Substitutions in a minibinder against an HTH cro/C1-type domain-containing protein

The target is an HTH cro/C1-type domain-containing protein from Bacteroidales.

Target sequence: MSQESKVGERLKIFFKEKGLTQVQIAERVGTTQQVVQKLLNGRPFGKRTAATWSKEFGLNPAWLITNQGEMMLEDMNAKINTTKNVVEIGANVFAEQILKMISEGVIYPASVVKDKDAIIESKDEEIQRLNRENGALRQQIEQLQNELKGKSAAQTGAGVA

Starting binder: SKQFKKLEKAANGFIKAAKFELDEIEKKLKEAKAMSPATAEIVDEMLEELKELRKEAKAFSNIVKKVAKLVKPQ

The predicted pose of the binder on its target:
Amino acid sequence: MSQESKVGERLKIFFKEKGLTQVQIAERVGTTQQVVQKLLNGRPFGKRTAATWSKEFGLNPAWLITNQGEMMLEDMNAKINTTKNVVEIGANVFAEQILKMISEGVIYPASVVKDKDAIIESKDEEIQRLNRENGALRQQIEQLQNELKGKSAAQTGAGVA
Amino acid sequence: SKQFKKLEKAANGFIKAAKFELDEIEKKLKEAKAMSPATAEIVDEMLEELKELRKEAKAFSNIVKKVAKLVKPQ
């Protein structure tokens, strides 16, 4: 089976799942039902047609032409969004755990306070999201600097290795 | 401290996973662009989003390193 026929067969499944008839597909992309039928039956996609079908249906134009790569640009967008979520969640969890460790006395804010300006000076933008969550903690940092040992709350298990 | 070392390792793991996914996605987008230059604008928009995500992952990595310097005196 040709690569073009494999593309056509996969597209039939895709459009069946969307509940679109060939007439409806043709209306969406600005062509005739006969052209849609030929493409679904293995006629090669030209570059302009592939770009139009990509825009209307989220299909990968290189896949439409060659049967290579991912069929959906949405799969690439899903990976981009997943990676964005991993980065954002990781940064937020890191910030929350740093704040928790400071509040529990696992790490002492004295080293952060002593060198705060020198350390954050070039990276303030990266830390500003953490600073919104750190607002209450900065008040506690001053309190913790005056205390030698953690109180009962500081022993809540944050230091389990 | 052991607790911070675990947190640092977890953060670096997230960063490594993010970089791996960015590399895979970028490779496939560049292949799609090479095969169908007529869709370069759609693919370039995604590549720009990847570029911004790489900056975010690098910024996170740099924050982890700076915090590690702050807490290592123990």

All structures and binding effects described here come from computation, not from measurement.

1. Q: Is I25→L a gain-of-affinity substitution in the starting binder? A: No, predicted affinity is about the same. In the binder's first helix, I25 rests against target K79 and I80, and leucine keeps both contacts. These hydrophobic side chains have the same size and differ in branching, which this site seems to tolerate. The starting binder remains the parent sequence, on which the next variant is built.

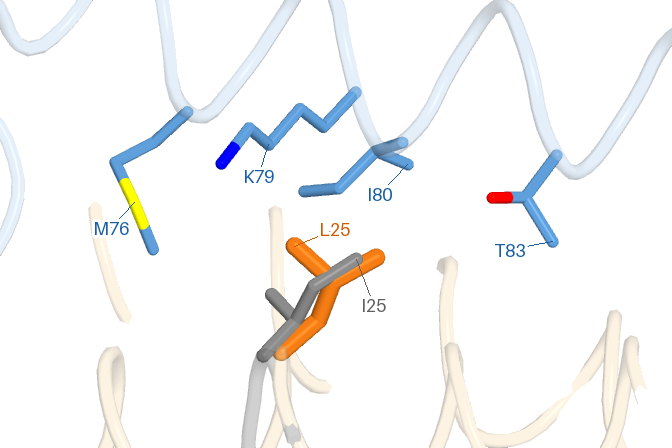
I25→L beside target M76, K79, I80 and T83, with the old side chain gray, the new one orange and target residues blue. Only one of the repeated predictions is pictured each time, with dashes for its possible hydrogen bonds; the discussion ignores those that don't recur across predictions.

2. Q: How would you summarise the binding consequence of S36→W + M46→E? A: Greatly reduced binding is predicted. In the parent sequence, loop residue S36 touches target P61, while M46 in the second helix lies against target L73, N77 and I80. The variant cannot be placed reliably on the target. A bulky tryptophan may crowd the loop, or glutamate may bury a charge among largely hydrophobic neighbours, but their effects cannot be separated. Neither is kept.

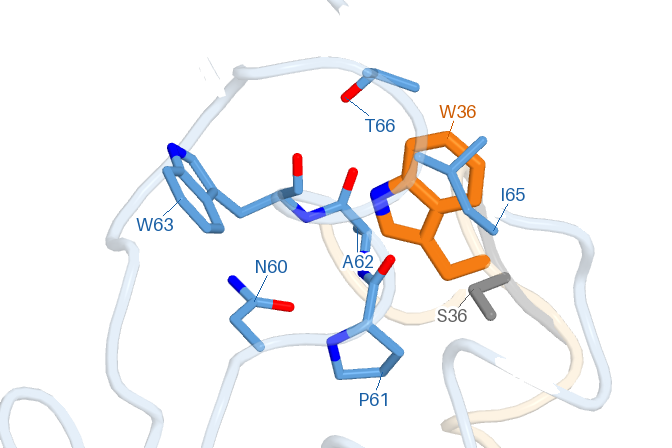
S36→W, with the variant laid onto the earlier pose, near target N60, P61, A62, W63, I65 and T66.

3. Q: Could you assess whether Q3→H + L50→F makes a better or a worse binder? A: A far worse one, by prediction. Near the binder's N terminus, Q3 contacts target M101 and V106, and L50 in the second helix meets target I80. No dependable binding arrangement emerges for the variant. A rigid phenylalanine ring might fit poorly against I80, although the histidine could also be responsible. The parent sequence stands.

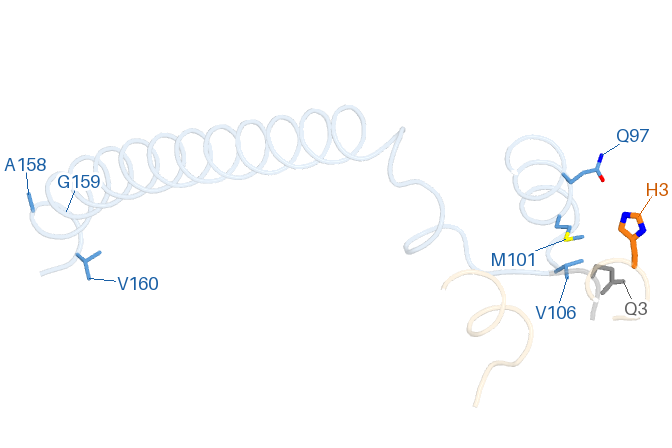
Q3→H with target residues including Q97, M101 and V106.

4. Q: Does S1→E + E56→K compromise recognition of the target? A: Yes, modelled recognition is weaker. Binder S1 grazes target V106 and I107, whereas E1 brushes only V106, and binder Q3 loses its V106 contact. In the second helix, E56 sits near the similarly charged target E88. Lysine makes a salt bridge there, but also brings its positive charge close to target K84. It may trade one repulsion for another, though the loss could equally arise at the N terminus. The pair is discarded.

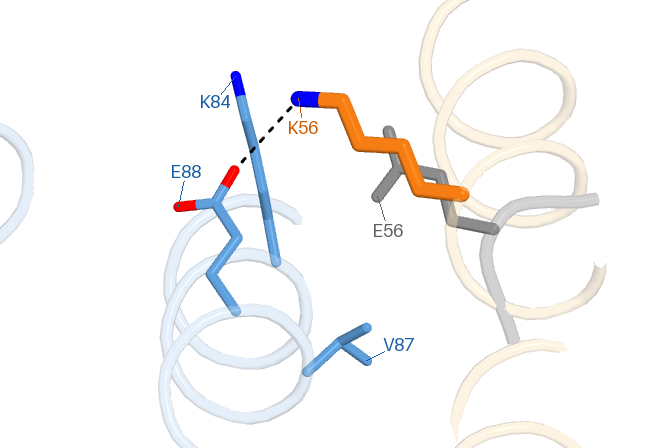
E56→K beside target K84, V87 and E88.

5. Q: Does K66→I + V67→A bring a gain of affinity? A: No, computed affinity is essentially unchanged. Both positions lie in the binder's second helix, where neither lysine nor isoleucine at 66 makes lasting contact with the target. V67 touches target F94 and I98, while the shorter alanine reaches only F94. The lost contact appears dispensable in this combination, and the parent sequence is retained.

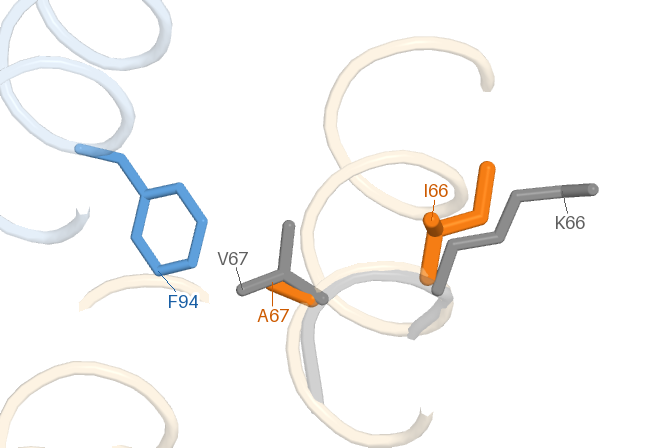
K66→I + V67→A with target F94, the old binder laid onto the new pose.

6. Q: What is the binding consequence of M35→L? A: Enhanced binding is predicted. At the end of the binder's first helix, M35 contacts only target A62. Leucine keeps that contact and adds target K47, P61 and I65. Its branched, less flexible side chain probably fits this patch more snugly, with the hydrocarbon stem of K47 offering further nonpolar surface. Elsewhere, binder M46 gains target M76 and binder Q3 loses target M101. L35 enters the parent sequence.

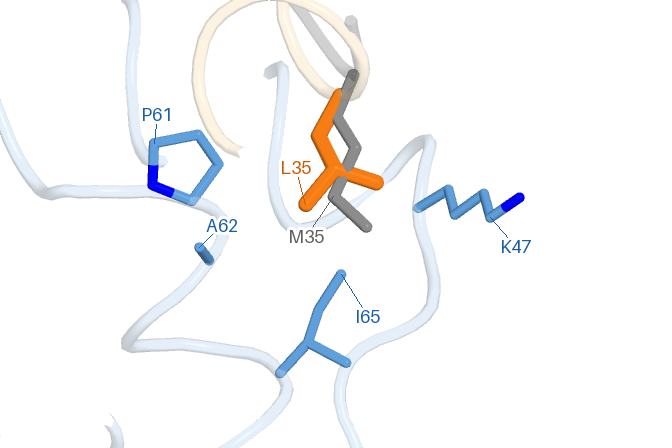
M35→L among target K47, P61, A62 and I65, the old binder laid onto the new pose.

7. Q: With L35 in place, would you judge that I25→L makes a better or a worse binder? A: Neither; predicted binding stays comparable. Binder I25 now touches target M76 as well as K79 and I80, and leucine retains only K79 and I80. Binder M46 exchanges target M76 for L73, while binder Q3 recovers target M101. Once again the change in branching offers no clear advantage, so I25 stays.

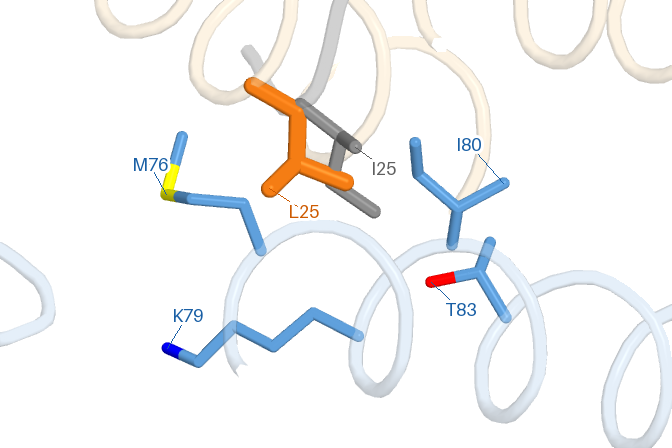
I25→L beside target M76, K79, I80 and T83.

8. Q: Does L70→M compromise recognition of the target? A: No, recognition is expected to be largely unaffected. At the end of the binder's second helix, L70 forms a backbone-to-backbone hydrogen bond with target A110, and methionine preserves it. Such a bond uses no side-chain atoms, which may explain the tolerance. A salt bridge appears between binder E56 and target K84 without evident net benefit. The parent sequence keeps L70.

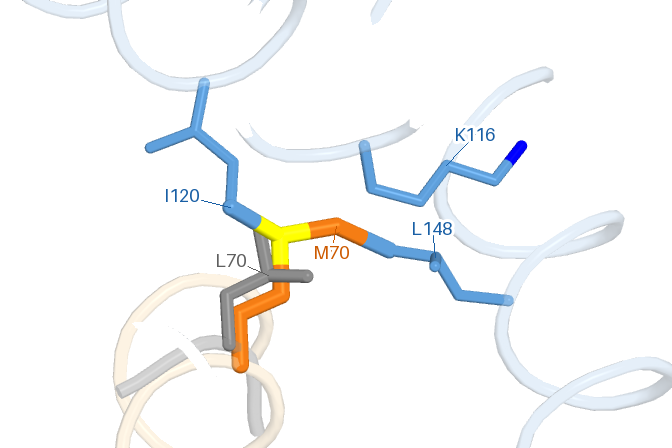
L70→M with target K116, I120 and L148, the old binder laid onto the new pose.

9. Q: Is F4→Y + L70→I a gain-of-affinity pair? A: No, modelled affinity hardly moves. Early in the first helix, tyrosine lies against target I98 and I107 just as F4 does, suggesting room for the added hydroxyl. I70 maintains the backbone bond to target A110. Binder K28 and I63 pick up target M76 and F94, respectively, while binder Q3 loses target V106. Neither substitution is adopted.

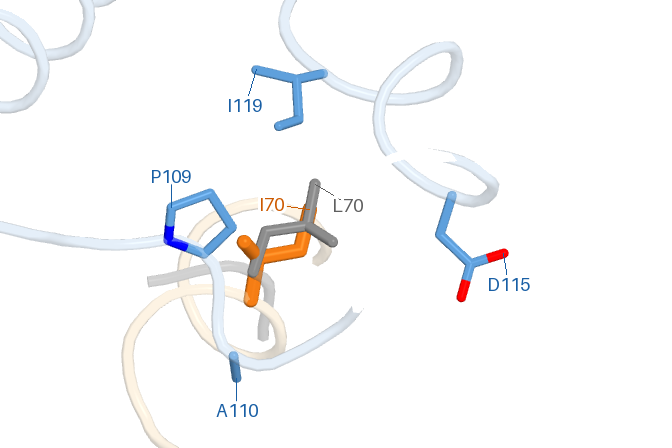
L70→I with target P109, A110, D115 and I119, the old binder laid onto the new pose.

10. Q: How would you sum up the effect of K55→F + Q74→M on binding? A: Predicted binding is roughly unaltered. Position 55, in the second helix, has no persistent target contact with either side chain. At the binder's C terminus, Q74 makes a backbone hydrogen bond to target V106 that M74 lacks. Binder E49 gains a salt bridge to target K84, and binder L22 loses target T83. These changes may be minor or may offset each other. The parent sequence is unchanged.

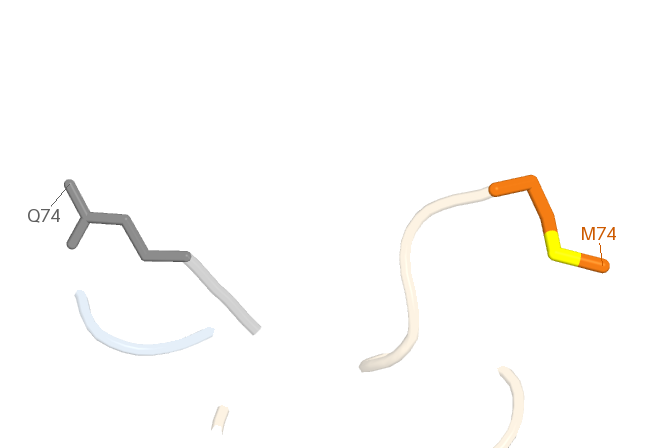
Q74→M, the old binder laid onto the new pose, with no target residue near enough to draw.

11. Q: Could I ask whether F20→A + K28→N gives a better or a worse binder? A: A far better binder, according to the prediction. Both sit in the first helix, where position 20 makes no stable target contact before or after. K28 leans on target Q68, whereas asparagine hydrogen-bonds to target N60 and the backbone of Q68, and touches M76. Binder V43 and M46 also gain target L73, and binder K72 gains target V113. A short amide that can donate and accept hydrogen bonds plausibly suits this polar site, but a contribution from A20 cannot be excluded. Both substitutions join the parent sequence.

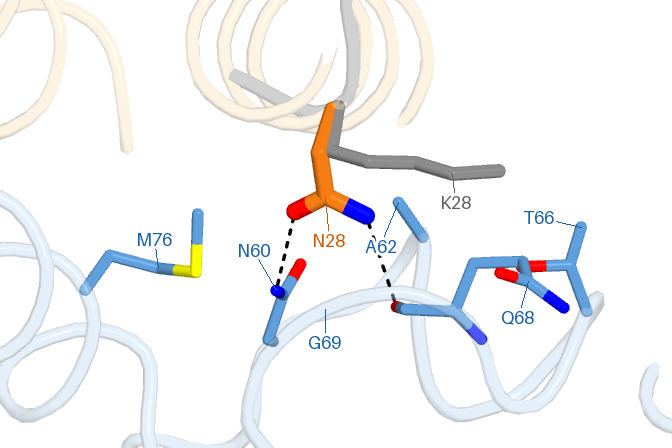
K28→N among target N60, A62, T66, Q68, G69 and M76.

12. Q: Does L7→V impair recognition of the target? A: No, computed recognition is about the same. From the first helix, L7 reaches target F94, Q97, I98 and M101. The smaller valine holds only F94 and Q97, and binder K72 loses target V113. The contacts do not explain why these losses cost so little. L7 stays in the parent sequence.

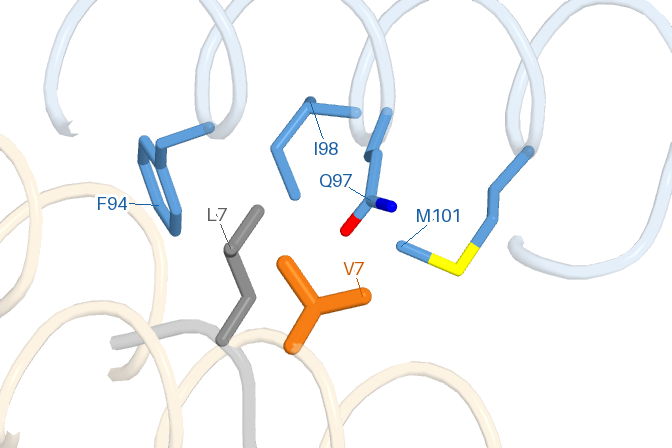
L7→V beside target F94, Q97, I98 and M101.

13. Q: Does N28→E + S36→G increase affinity? A: No, it reduces predicted affinity. Binder E28 touches target G69 and M76 but lacks asparagine's hydrogen bonds to N60 and Q68, perhaps because a carboxylate cannot act as a donor. In the loop, glycine gives up the contacts S36 makes with target A51 and P61, and may add flexibility. Among other rearrangements, the salt bridge from binder E21 to target K79 disappears. Either substitution could account for the decline, and neither is kept.

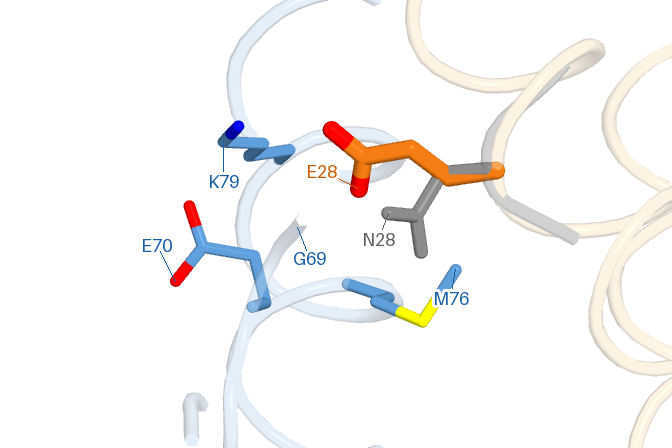
N28→E with target G69, E70, M76 and K79, the old binder laid onto the new pose.

14. Q: What, in brief, does F4→V + A32→R do to binding? A: Binding is expected to fall sharply. Toward opposite ends of the first helix, F4 contacts target I98 and I107, and A32 sits against target P61. The variant's placement is too uncertain to assign new contacts. Valine may leave a hydrophobic gap, or a long, charged arginine may not fit where alanine does. The parent sequence stands.

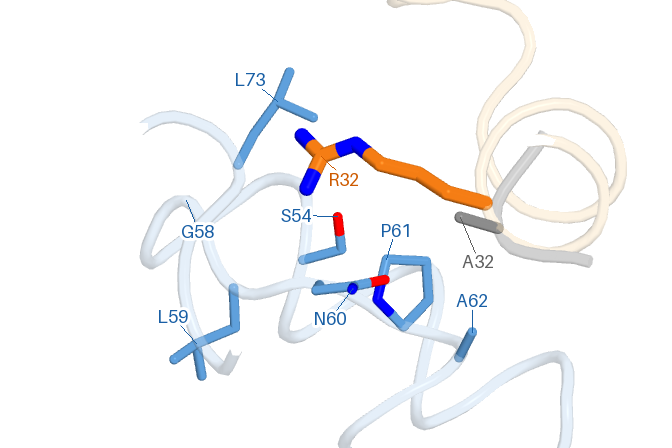
A32→R with target residues including S54, N60, P61, A62 and L73.

15. Q: Would you expect L35→A to make a better or a worse binder? A: A worse binder is predicted. Alanine retains target P61 but no longer reaches K47, A62 or I65. Among the wider changes, binder N28 loses its hydrogen bond to target N60, while binder A34 gains a backbone hydrogen bond to target K47. Since leucine outperforms both methionine and alanine, this patch seems to need a particular shape as well as enough hydrophobic bulk. L35 is retained.

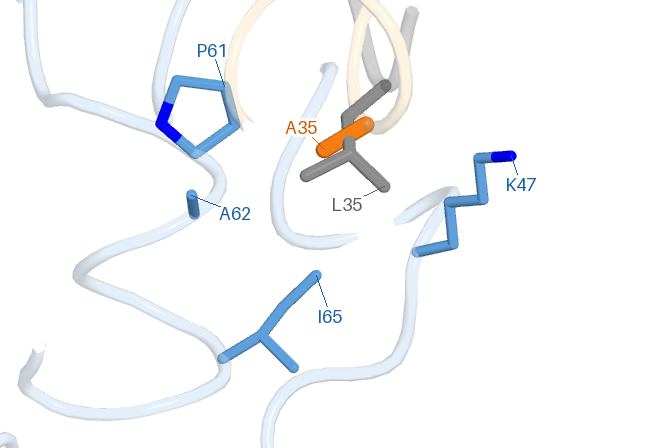
L35→A among target K47, P61, A62 and I65.

16. Q: Does L53→T + E56→K compromise recognition of the target? A: No, modelled recognition improves. In the second helix, threonine keeps leucine's contacts with target T83 and K84 but loses V87. Binder E56 pairs with target K84 while lying near the like charge of E88; K56 instead rests against both and forms a salt bridge with E88. Binder E49 now pairs with target K84, and binder I63 gains target F94. Giving each of these target charges a partner may help. Yet E56→K fares worse alongside S1→E in the starting binder, so lysine alone cannot be credited. Both substitutions are carried forward.

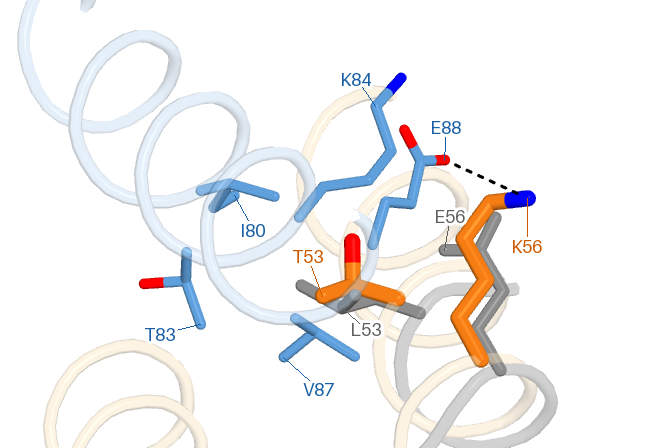
L53→T + E56→K beside target I80, T83, K84, V87 and E88.

17. Q: Is L7→W + T53→E a gain-of-affinity combination? A: No, predicted affinity drops greatly. Binder W7 keeps target Q97 and M101 and adds V93, but loses F94 and I98, suggesting that its large ring cannot settle where leucine sits. Binder E53 keeps target K84 and loses T83. Binder K56 no longer nestles against target K84 and E88, and its charge sits unfavourably near K84, while binder I63 loses target F94. The damage cannot be assigned to either substitution alone, and both are dropped.

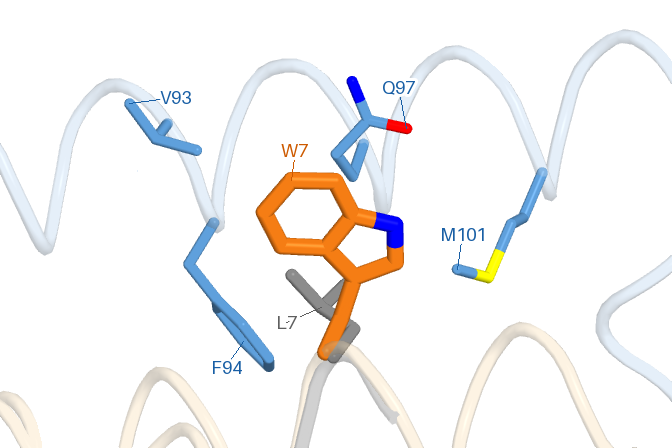
L7→W with target V93, F94, Q97 and M101, the old binder laid onto the new pose.

The best design comes from variant 16 and carries F20→A + K28→N + M35→L + L53→T + E56→K. It is predicted to bind far better than the starting binder, with a confidently modelled interface.

Final binder: SKQFKKLEKAANGFIKAAKAELDEIEKNLKEAKALSPATAEIVDEMLEELKETRKKAKAFSNIVKKVAKLVKPQ

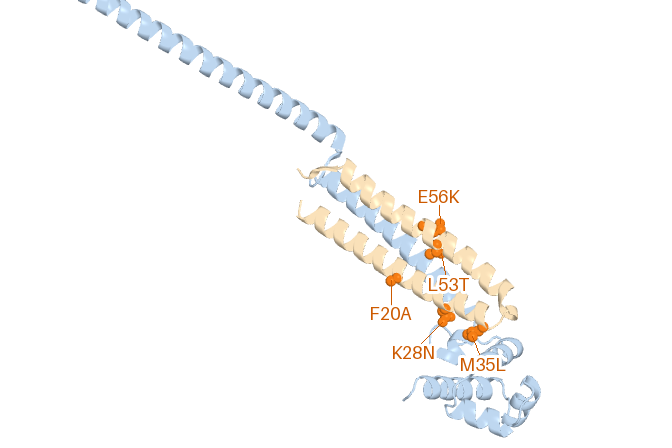
The final complex, with the target pale blue, the binder pale orange and side chains that differ from the start as orange spheres.

What, then, does this target want from a binder? The predictions favour an extended hydrophobic face. Binder F4, L7, A11, F14, F60, I63, V64 and V67 cover the target helix around G90, F94 and I98, while binder I25, L29, V43 and M46 cover the stretch around target L73, M76 and I80. The binder's C-terminal residues add backbone hydrogen bonds to target V106, Y108 and A110.

The clearest single preference is for leucine at binder position 35, against target K47, P61, A62 and I65. On the evidence of paired substitutions, the predictions also favour a short amide at 28 for target N60 and Q68, accompanied by alanine at 20. They likewise favour threonine at 53 with lysine at 56, where the lysine meets target E88 and binder E49 meets target K84.

Conservative changes at binder positions 4, 7, 25 and 70 are tolerated without predicted gain. The predictions argue against shrinking L35 to alanine. Less certainly, because each comes with another substitution, they disfavour large aromatics at 7, 36 or 50, glutamate at 1, 28, 46 or 53, histidine at 3, valine at 4, arginine at 32 and glycine at 36.